User: The target is a VOC family protein from Xanthomonadaceae.

Target sequence: MPTNACRLRQVAAPDCAQKQQGRIRPSSEATRLTQQPTPLFDRIDTFILRVADCEAAVAWYAAALGLQASFTDPDERLAVLPLAHGTSLTLWQRKAGEPAPGRDASGPFPIFATPDAAASREELQRRGVRVGDLVESAGVRFFDFRDLDGNRLEACQILED

Starting minibinder: QKEKLEAELKEVTEELFKFGAAFTMLSYAFDDFIDELKEEAKGDEEAKEALEEIREDFKKPLNKFNVEEVKKFQEEIQEIQEELEELEQ

The two are predicted to dock like this:
């Protein structure tokens, strides 16, 4: 019982092998489900990551992930880092007195798509990033890692047959 | 010409990644060190506060240096990319 909720809530959770929603891609049946109402939104536009120092975070993401800021707001201390296909990350500096995330770090986190999770993991290690174990389960292969500020990130490869 | 610029771009990008790796590993090691000292000082809030000040005094100049160096790498990469775009005209 809790294992299914764990798998859905934590994509990186190794024991969540039965990924019923979205993990194992249905072949042609997904395109025939258009009889459902049209979703109000079609994509997540950006994911906000709170950081201690926006410029330092931008530099870290450039060196670690090769991402460059396309927009910065010096008054709000934020930077937008585009990804392919119109999605972005937004690094947003915490305000004075705003607490850093607690040790539980249970909030939402982004998952990057990668065509090769093992290679991505090795490259991040080479770039000095601490990476979690590579896990293979239910047609996906993934690992977690943390940015400069300790934000949880994941990379996930959907295995194809 | 184009092949030389592409090789140069790859080399500078690799230097950026190596610099970033050194910075990241140093930052992790220092945070681990401070966190270990704070664990040994549990129950002493004055000592924990002093350790956080030390962390900030170390991390601020380190982060500033990282930002400055990454900007230099990015400017160099941009210059090479602009030259490559001109050759494709």

Advisor: All structures and shifts in binding discussed here are predictions, not measurements.

User: What does mutating binder Asn63 to Val do in the first round?

Advisor: It is expected to enhance affinity and becomes the baseline. Either side chain on helix 2 rests against target Ala56, whose methyl group may suit nonpolar valine. Elsewhere, binder Lys71 gains a salt bridge to target Glu55, while binder Thr24 loses its hydrogen bond to target Trp60.

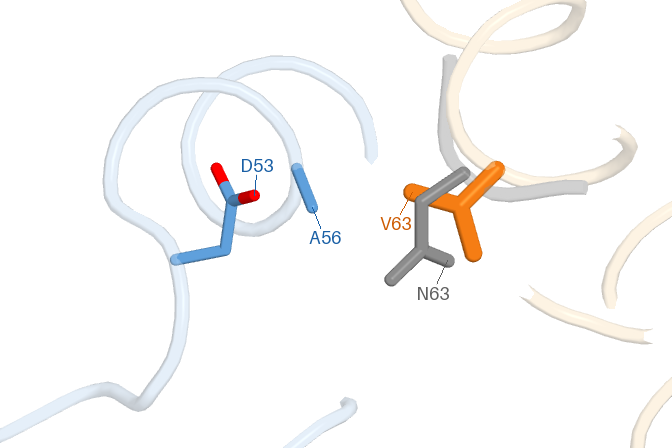
Binder Asn63 to Val beside target Asp53 and Ala56, with the old side chain gray, the new one orange and target residues blue. Dashes in these pictures mark polar contacts in a single prediction; the text goes by what most predictions agree on, which may be fewer bonds.

User: What about Leu16 to Arg, on the binder's helix 1?

Advisor: Predicted affinity falls sharply, so leucine stays. It lies against target Ala63, whereas the arginine variant has no reliable placement. A long, charged side chain probably suits this small nonpolar spot poorly.

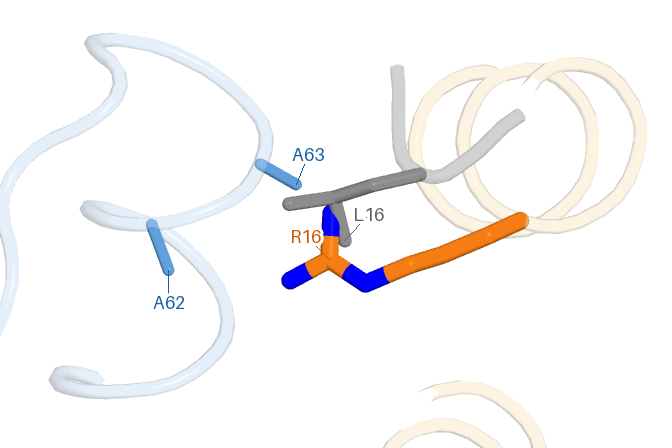
Binder Leu16 to Arg near target Ala62 and Ala63.

User: And its neighbor, Phe17 to Leu?

Advisor: This is expected to reduce affinity greatly and is dropped. Phenylalanine contacts target Ala63, Gly66 and Arg127; with leucine, the binding arrangement becomes uncertain. Hydrophobicity alone may not replace the broad ring.

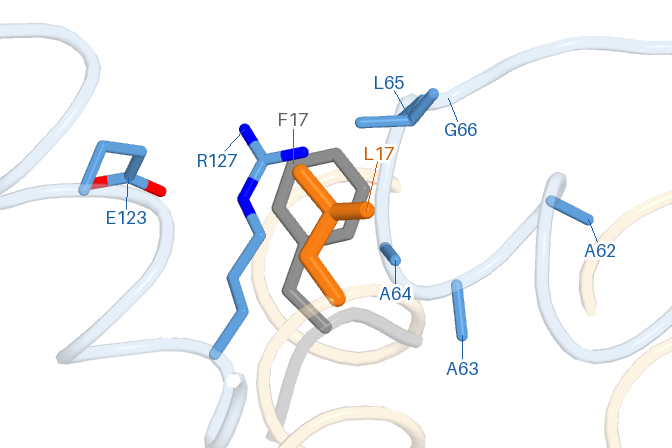
Binder Phe17 to Leu, overlaid on the earlier pose, near target Ala63, Gly66 and Arg127.

User: How does binder Lys71 to Phe fare?

Advisor: Expected affinity is about the same, and the baseline stands. This helix 2 position trades its salt bridge with target Glu55 for packing against target Glu55 and Val58, and the effects may cancel.

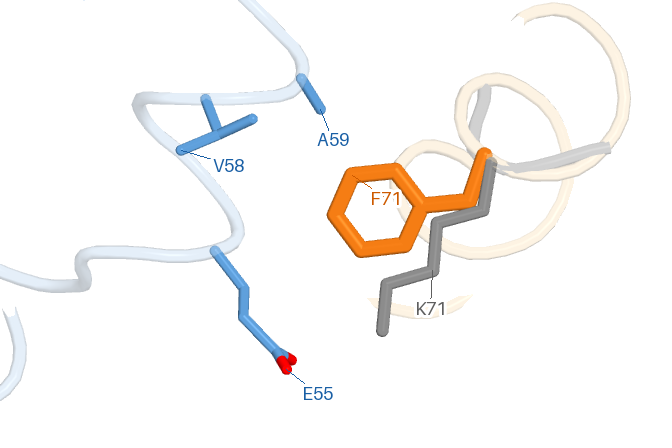
Binder Lys71 to Phe beside target Glu55 and Val58.

User: What happens with binder Tyr28 to Arg?

Advisor: A large loss of affinity is predicted, so tyrosine remains. From helix 1, it lies against target Val129 and Arg130 and hydrogen-bonds to the latter's backbone. Arginine still touches target Arg130 but loses that bond and brings positive charges together, which probably causes repulsion.

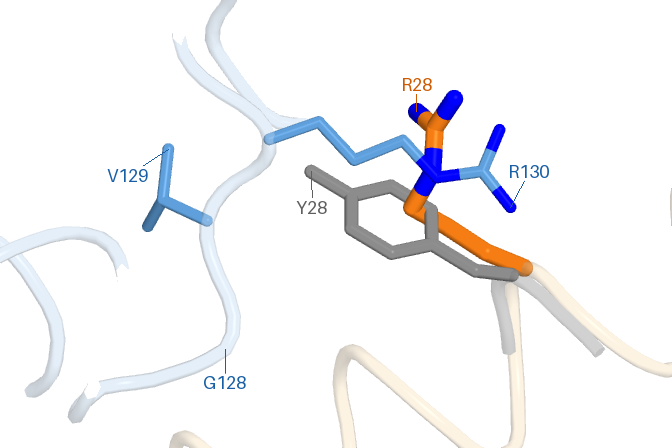
Binder Tyr28 to Arg beside target Val129 and Arg130.

User: And binder Ala21 to Gly?

Advisor: This mutation is expected to enhance affinity and joins the baseline. Alanine on helix 1 presses against target Arg127, while glycine only grazes target Arg127 and Gly128. Glycine usually destabilizes helices, but removing the methyl group may relieve crowding here.

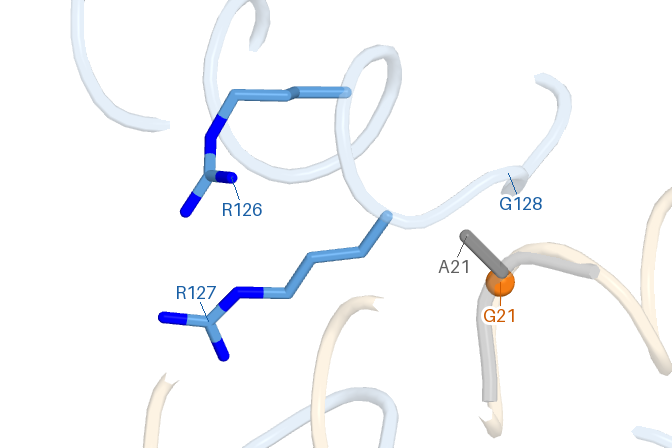
Binder Ala21 to Gly near target Arg127 and Gly128.

User: What does binder Gly20 to Val do?

Advisor: It is expected to reduce affinity severely, so the baseline keeps glycine. This helix 1 position skims target Ala63 and Arg127, and with valine no dependable complex emerges. The branched side chain may not fit in this setting.

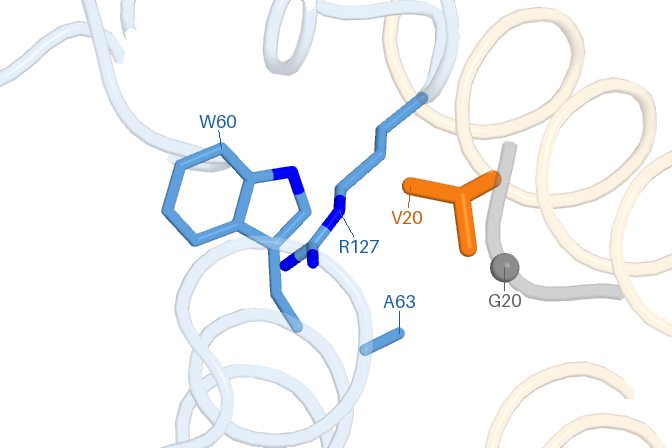
Binder Gly20 to Val near target Trp60, Ala63 and Arg127.

User: Suppose the binder takes Leu16 to Ile, Met25 to Asn, Tyr28 to Trp and Ile77 to Asn together?

Advisor: Predicted affinity drops steeply, and none is kept. In the baseline, binder Leu16 meets target Ala63, binder Met25 meets target Gly128, binder Tyr28 engages target Val129 and Arg130, and binder Ile77 brushes target Gln68. The variant cannot be placed reliably, and no single mutation can be blamed.

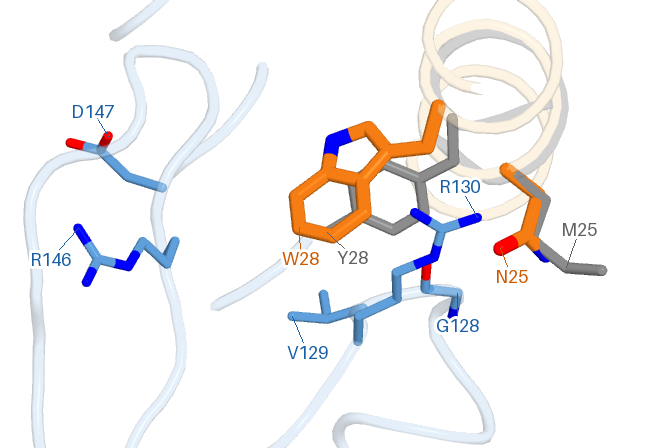
Binder Tyr28 to Trp and Met25 to Asn, overlaid on the earlier pose, near target Gly128, Val129 and Arg130.

User: How about Val63 to Asn with Asn66 to Phe, on the binder's helix 2?

Advisor: The pair is expected to enhance affinity and is carried forward, undoing the first mutation. Binder position 63 still rests on target Ala56. Where binder Asn66 hardly reaches target Ala59, phenylalanine settles against target Ala59 and Trp60. Binder Tyr28 also gains a hydrogen bond to the backbone of target Arg146, while binder Lys71 loses its salt bridge. Covering nonpolar surface plausibly helps, though this round does not isolate the ring's contribution.

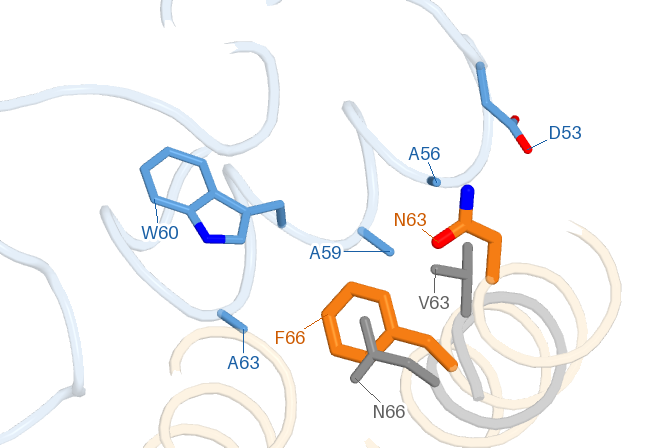
Binder Asn66 to Phe and Val63 to Asn near target Ala56, Ala59 and Trp60.

User: What comes of binder Leu16 to Asn?

Advisor: It is expected to reduce affinity and is set aside. Leucine's packing against target Ala63 dwindles to a faint touch. Together with the arginine result, this suggests a preference for a nonpolar side chain.

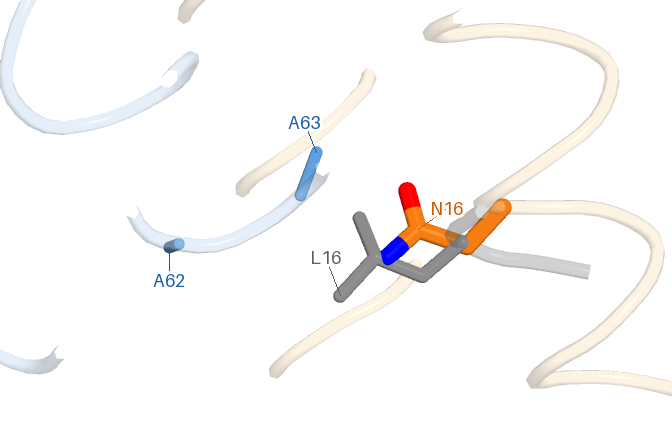
Binder Leu16 to Asn near target Ala62 and Ala63.

User: And binder Phe23 to Thr?

Advisor: Weaker binding is predicted, so phenylalanine stays. Its ring extends from helix 1 to target Leu148, whereas threonine makes no lasting contact and is probably too short to cover that hydrophobic side chain.

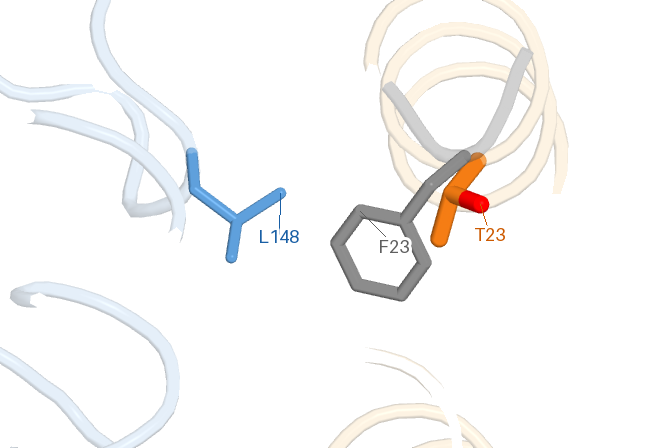
Binder Phe23 to Thr beside target Leu148.

User: What if the binder combines Gly20 to Asp, Tyr28 to Trp, Phe66 to Tyr and Gln74 to Leu?

Advisor: Little change in affinity is expected, and the baseline holds. The binder shifts, and its Asp20 rests on target Ala63, which glycine only skims. Binder Trp28 hydrogen-bonds to the target backbone at Asp147 and Leu148 instead of Arg130 and Arg146. Binder Tyr66 adds contact with target Ala56 and Leu148, while binder position 74 stays peripheral. Binder Glu14 loses its salt bridge to target Arg126, so gains and losses may balance.

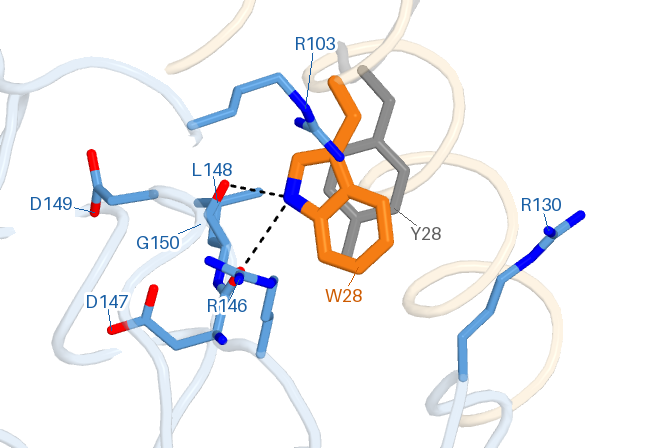
Binder Tyr28 to Trp, with the old binder overlaid on the new pose, near target Arg130, Arg146, Asp147 and Leu148.

User: What about binder Gln74 to Glu alone?

Advisor: Predicted affinity is essentially unchanged, and glutamine is retained. It brushes target Ala62 from helix 2, and glutamate only grazes target Ala62 and Gln68, probably too lightly to matter.

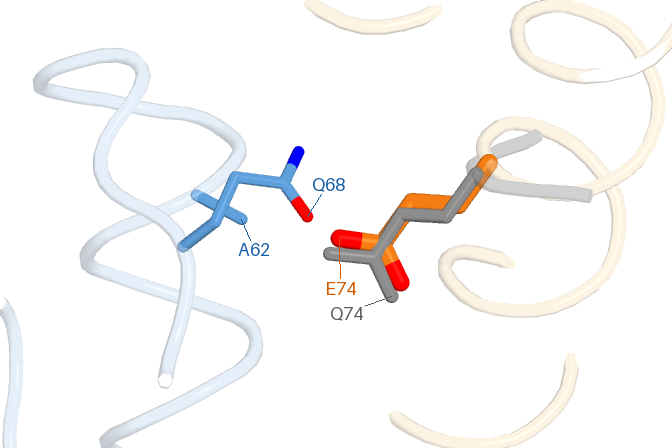
Binder Gln74 to Glu near target Ala62 and Gln68.

User: How does binder Val67 to Arg turn out?

Advisor: It is expected to reduce affinity greatly, so valine stays. Both side chains reach from helix 2 to target Glu55 and Ala56, and arginine adds salt bridges to target Asp53 and Glu55. Binder Glu14 loses its bridge to target Arg126, but the contacts do not explain so large a drop.

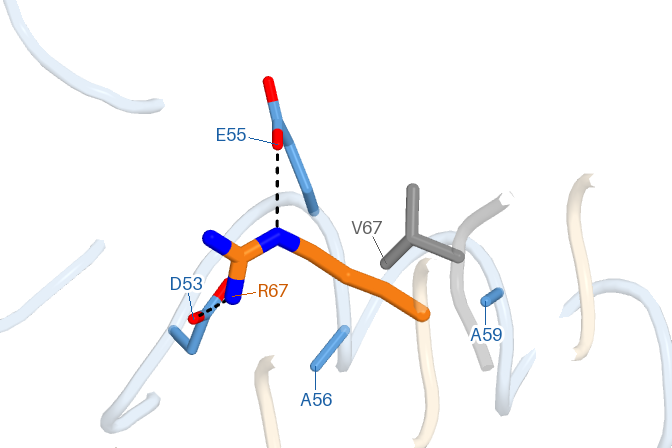
Binder Val67 to Arg near target Asp53, Glu55 and Ala56.

User: And binder Phe17 to Tyr?

Advisor: Affinity is expected to stay roughly level, leaving the baseline in place. Tyrosine keeps the contact with target Arg127 but loses that with target Ala63. Compared with leucine's result, this suggests that the aromatic ring matters.

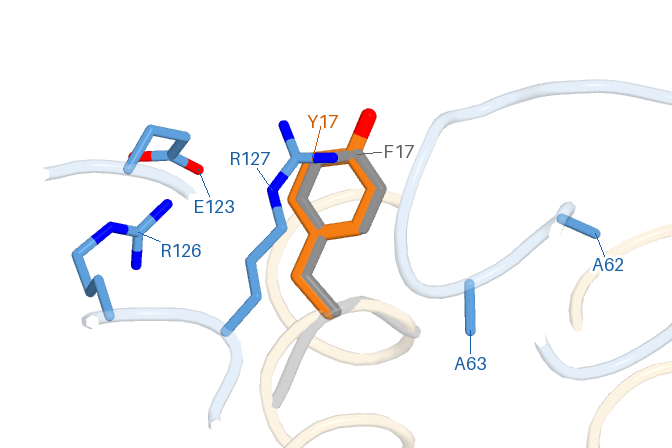
Binder Phe17 to Tyr near target Ala63 and Arg127.

User: What follows from Gly20 to Val, Met25 to Glu, Phe30 to Ile and Glu83 to Lys in the binder?

Advisor: Together they are expected to enhance affinity, and all enter the baseline. Binder position 25 exchanges packing on target Gly128 for a salt bridge with target Arg130. Binder Val20 lightly touches target Trp60 and Ala63, where glycine skims target Ala63 and Arg127. Binder positions 30 and 83 have no persistent target contact before or after.

The binder also shifts: its Phe17 reaches target Arg126 as its Glu14 loses the salt bridge there. Pairing opposite charges may help, and the new setting may accommodate the valine that fares so poorly alone, but no mutation can be credited individually.

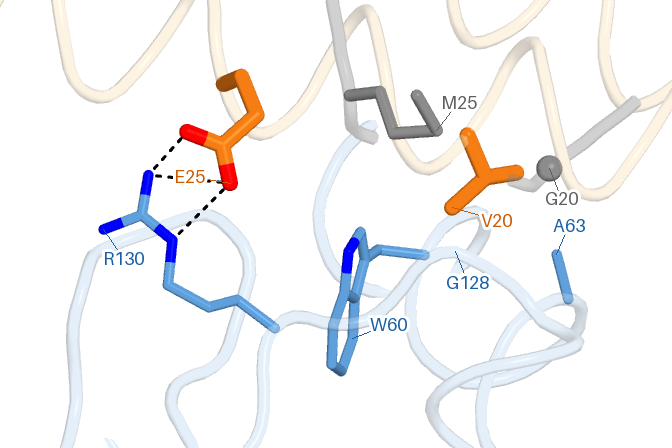
Binder Gly20 to Val and Met25 to Glu near target Trp60, Ala63, Gly128 and Arg130.

User: What does binder Phe66 to Tyr do by itself?

Advisor: Lower affinity is predicted, so phenylalanine remains. Both rings lie against target Ala56, Ala59 and Trp60, so the contacts offer no clear reason. Placing a hydroxyl on this nonpolar patch may be costly.

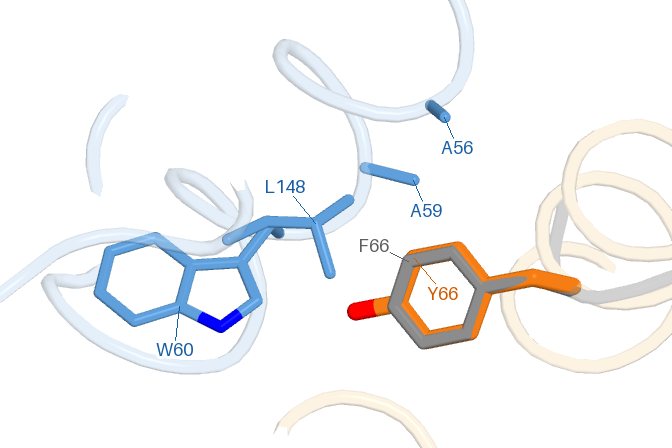
Binder Phe66 to Tyr near target Ala56, Ala59 and Trp60.

User: And binder Glu56 to Asp?

Advisor: No appreciable change in affinity is expected, and the mutation is not kept. Neither acidic side chain at this helix 2 position stays in touch with the target.

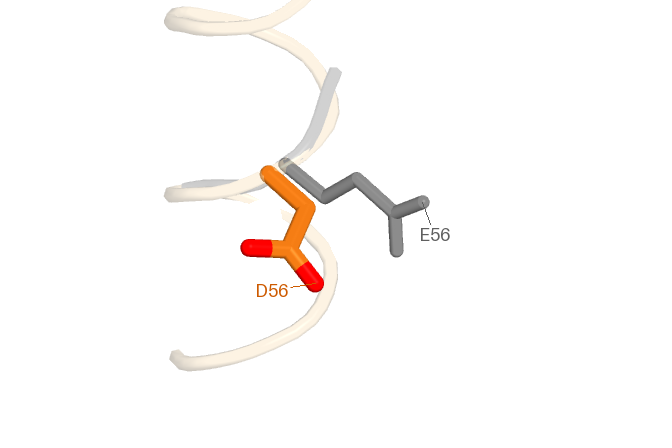
Binder Glu56 to Asp, with no target residue close enough to draw.

User: Which design comes out best overall?

Advisor: The current baseline, with far stronger predicted binding than the start. It carries Gly20 to Val, Ala21 to Gly, Met25 to Glu, Phe30 to Ile, Asn66 to Phe and Glu83 to Lys.

Final sequence: QKEKLEAELKEVTEELFKFVGAFTELSYAIDDFIDELKEEAKGDEEAKEALEEIREDFKKPLNKFFVEEVKKFQEEIQEIQEKLEELEQ

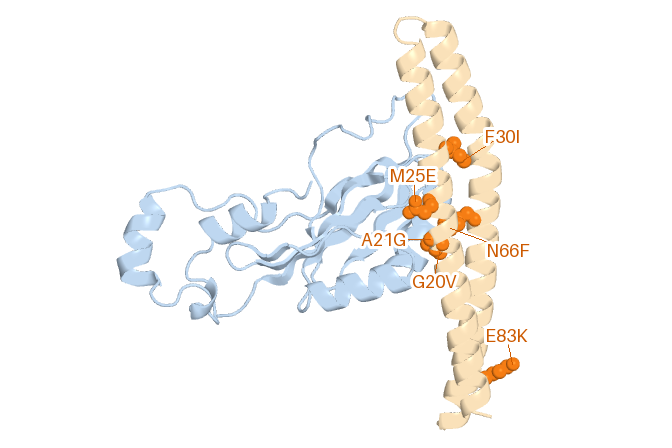
The whole final complex, with the target pale blue, the binder pale orange and side chains that differ from the start as orange spheres.

User: What does this target want from a binder?

Advisor: The predictions favor nonpolar coverage of its alanine-rich helix: binder Leu16 on target Ala63, binder Phe66 across target Ala56, Ala59 and Trp60, and binder Val67 and Val70 alongside. They also favor aromatic rings at binder position 17, against target Arg127, and binder position 23, against target Leu148, with glycine at binder position 21.

Polar contacts complete the modelled interface. Binder Thr24 hydrogen-bonds to target Trp60, and binder Tyr28 to the target backbone at Arg146 and Asp147. Binder Glu25 and Asp32 pair with target Arg130 and Arg103, respectively, though neither is tested alone.

In the binder, the predictions disfavor arginine at 16, 28 or 67, asparagine at 16, smaller nonaromatic replacements at 17 or 23, and tyrosine alone at 66. Valine at 20 is favored only in combination with other mutations.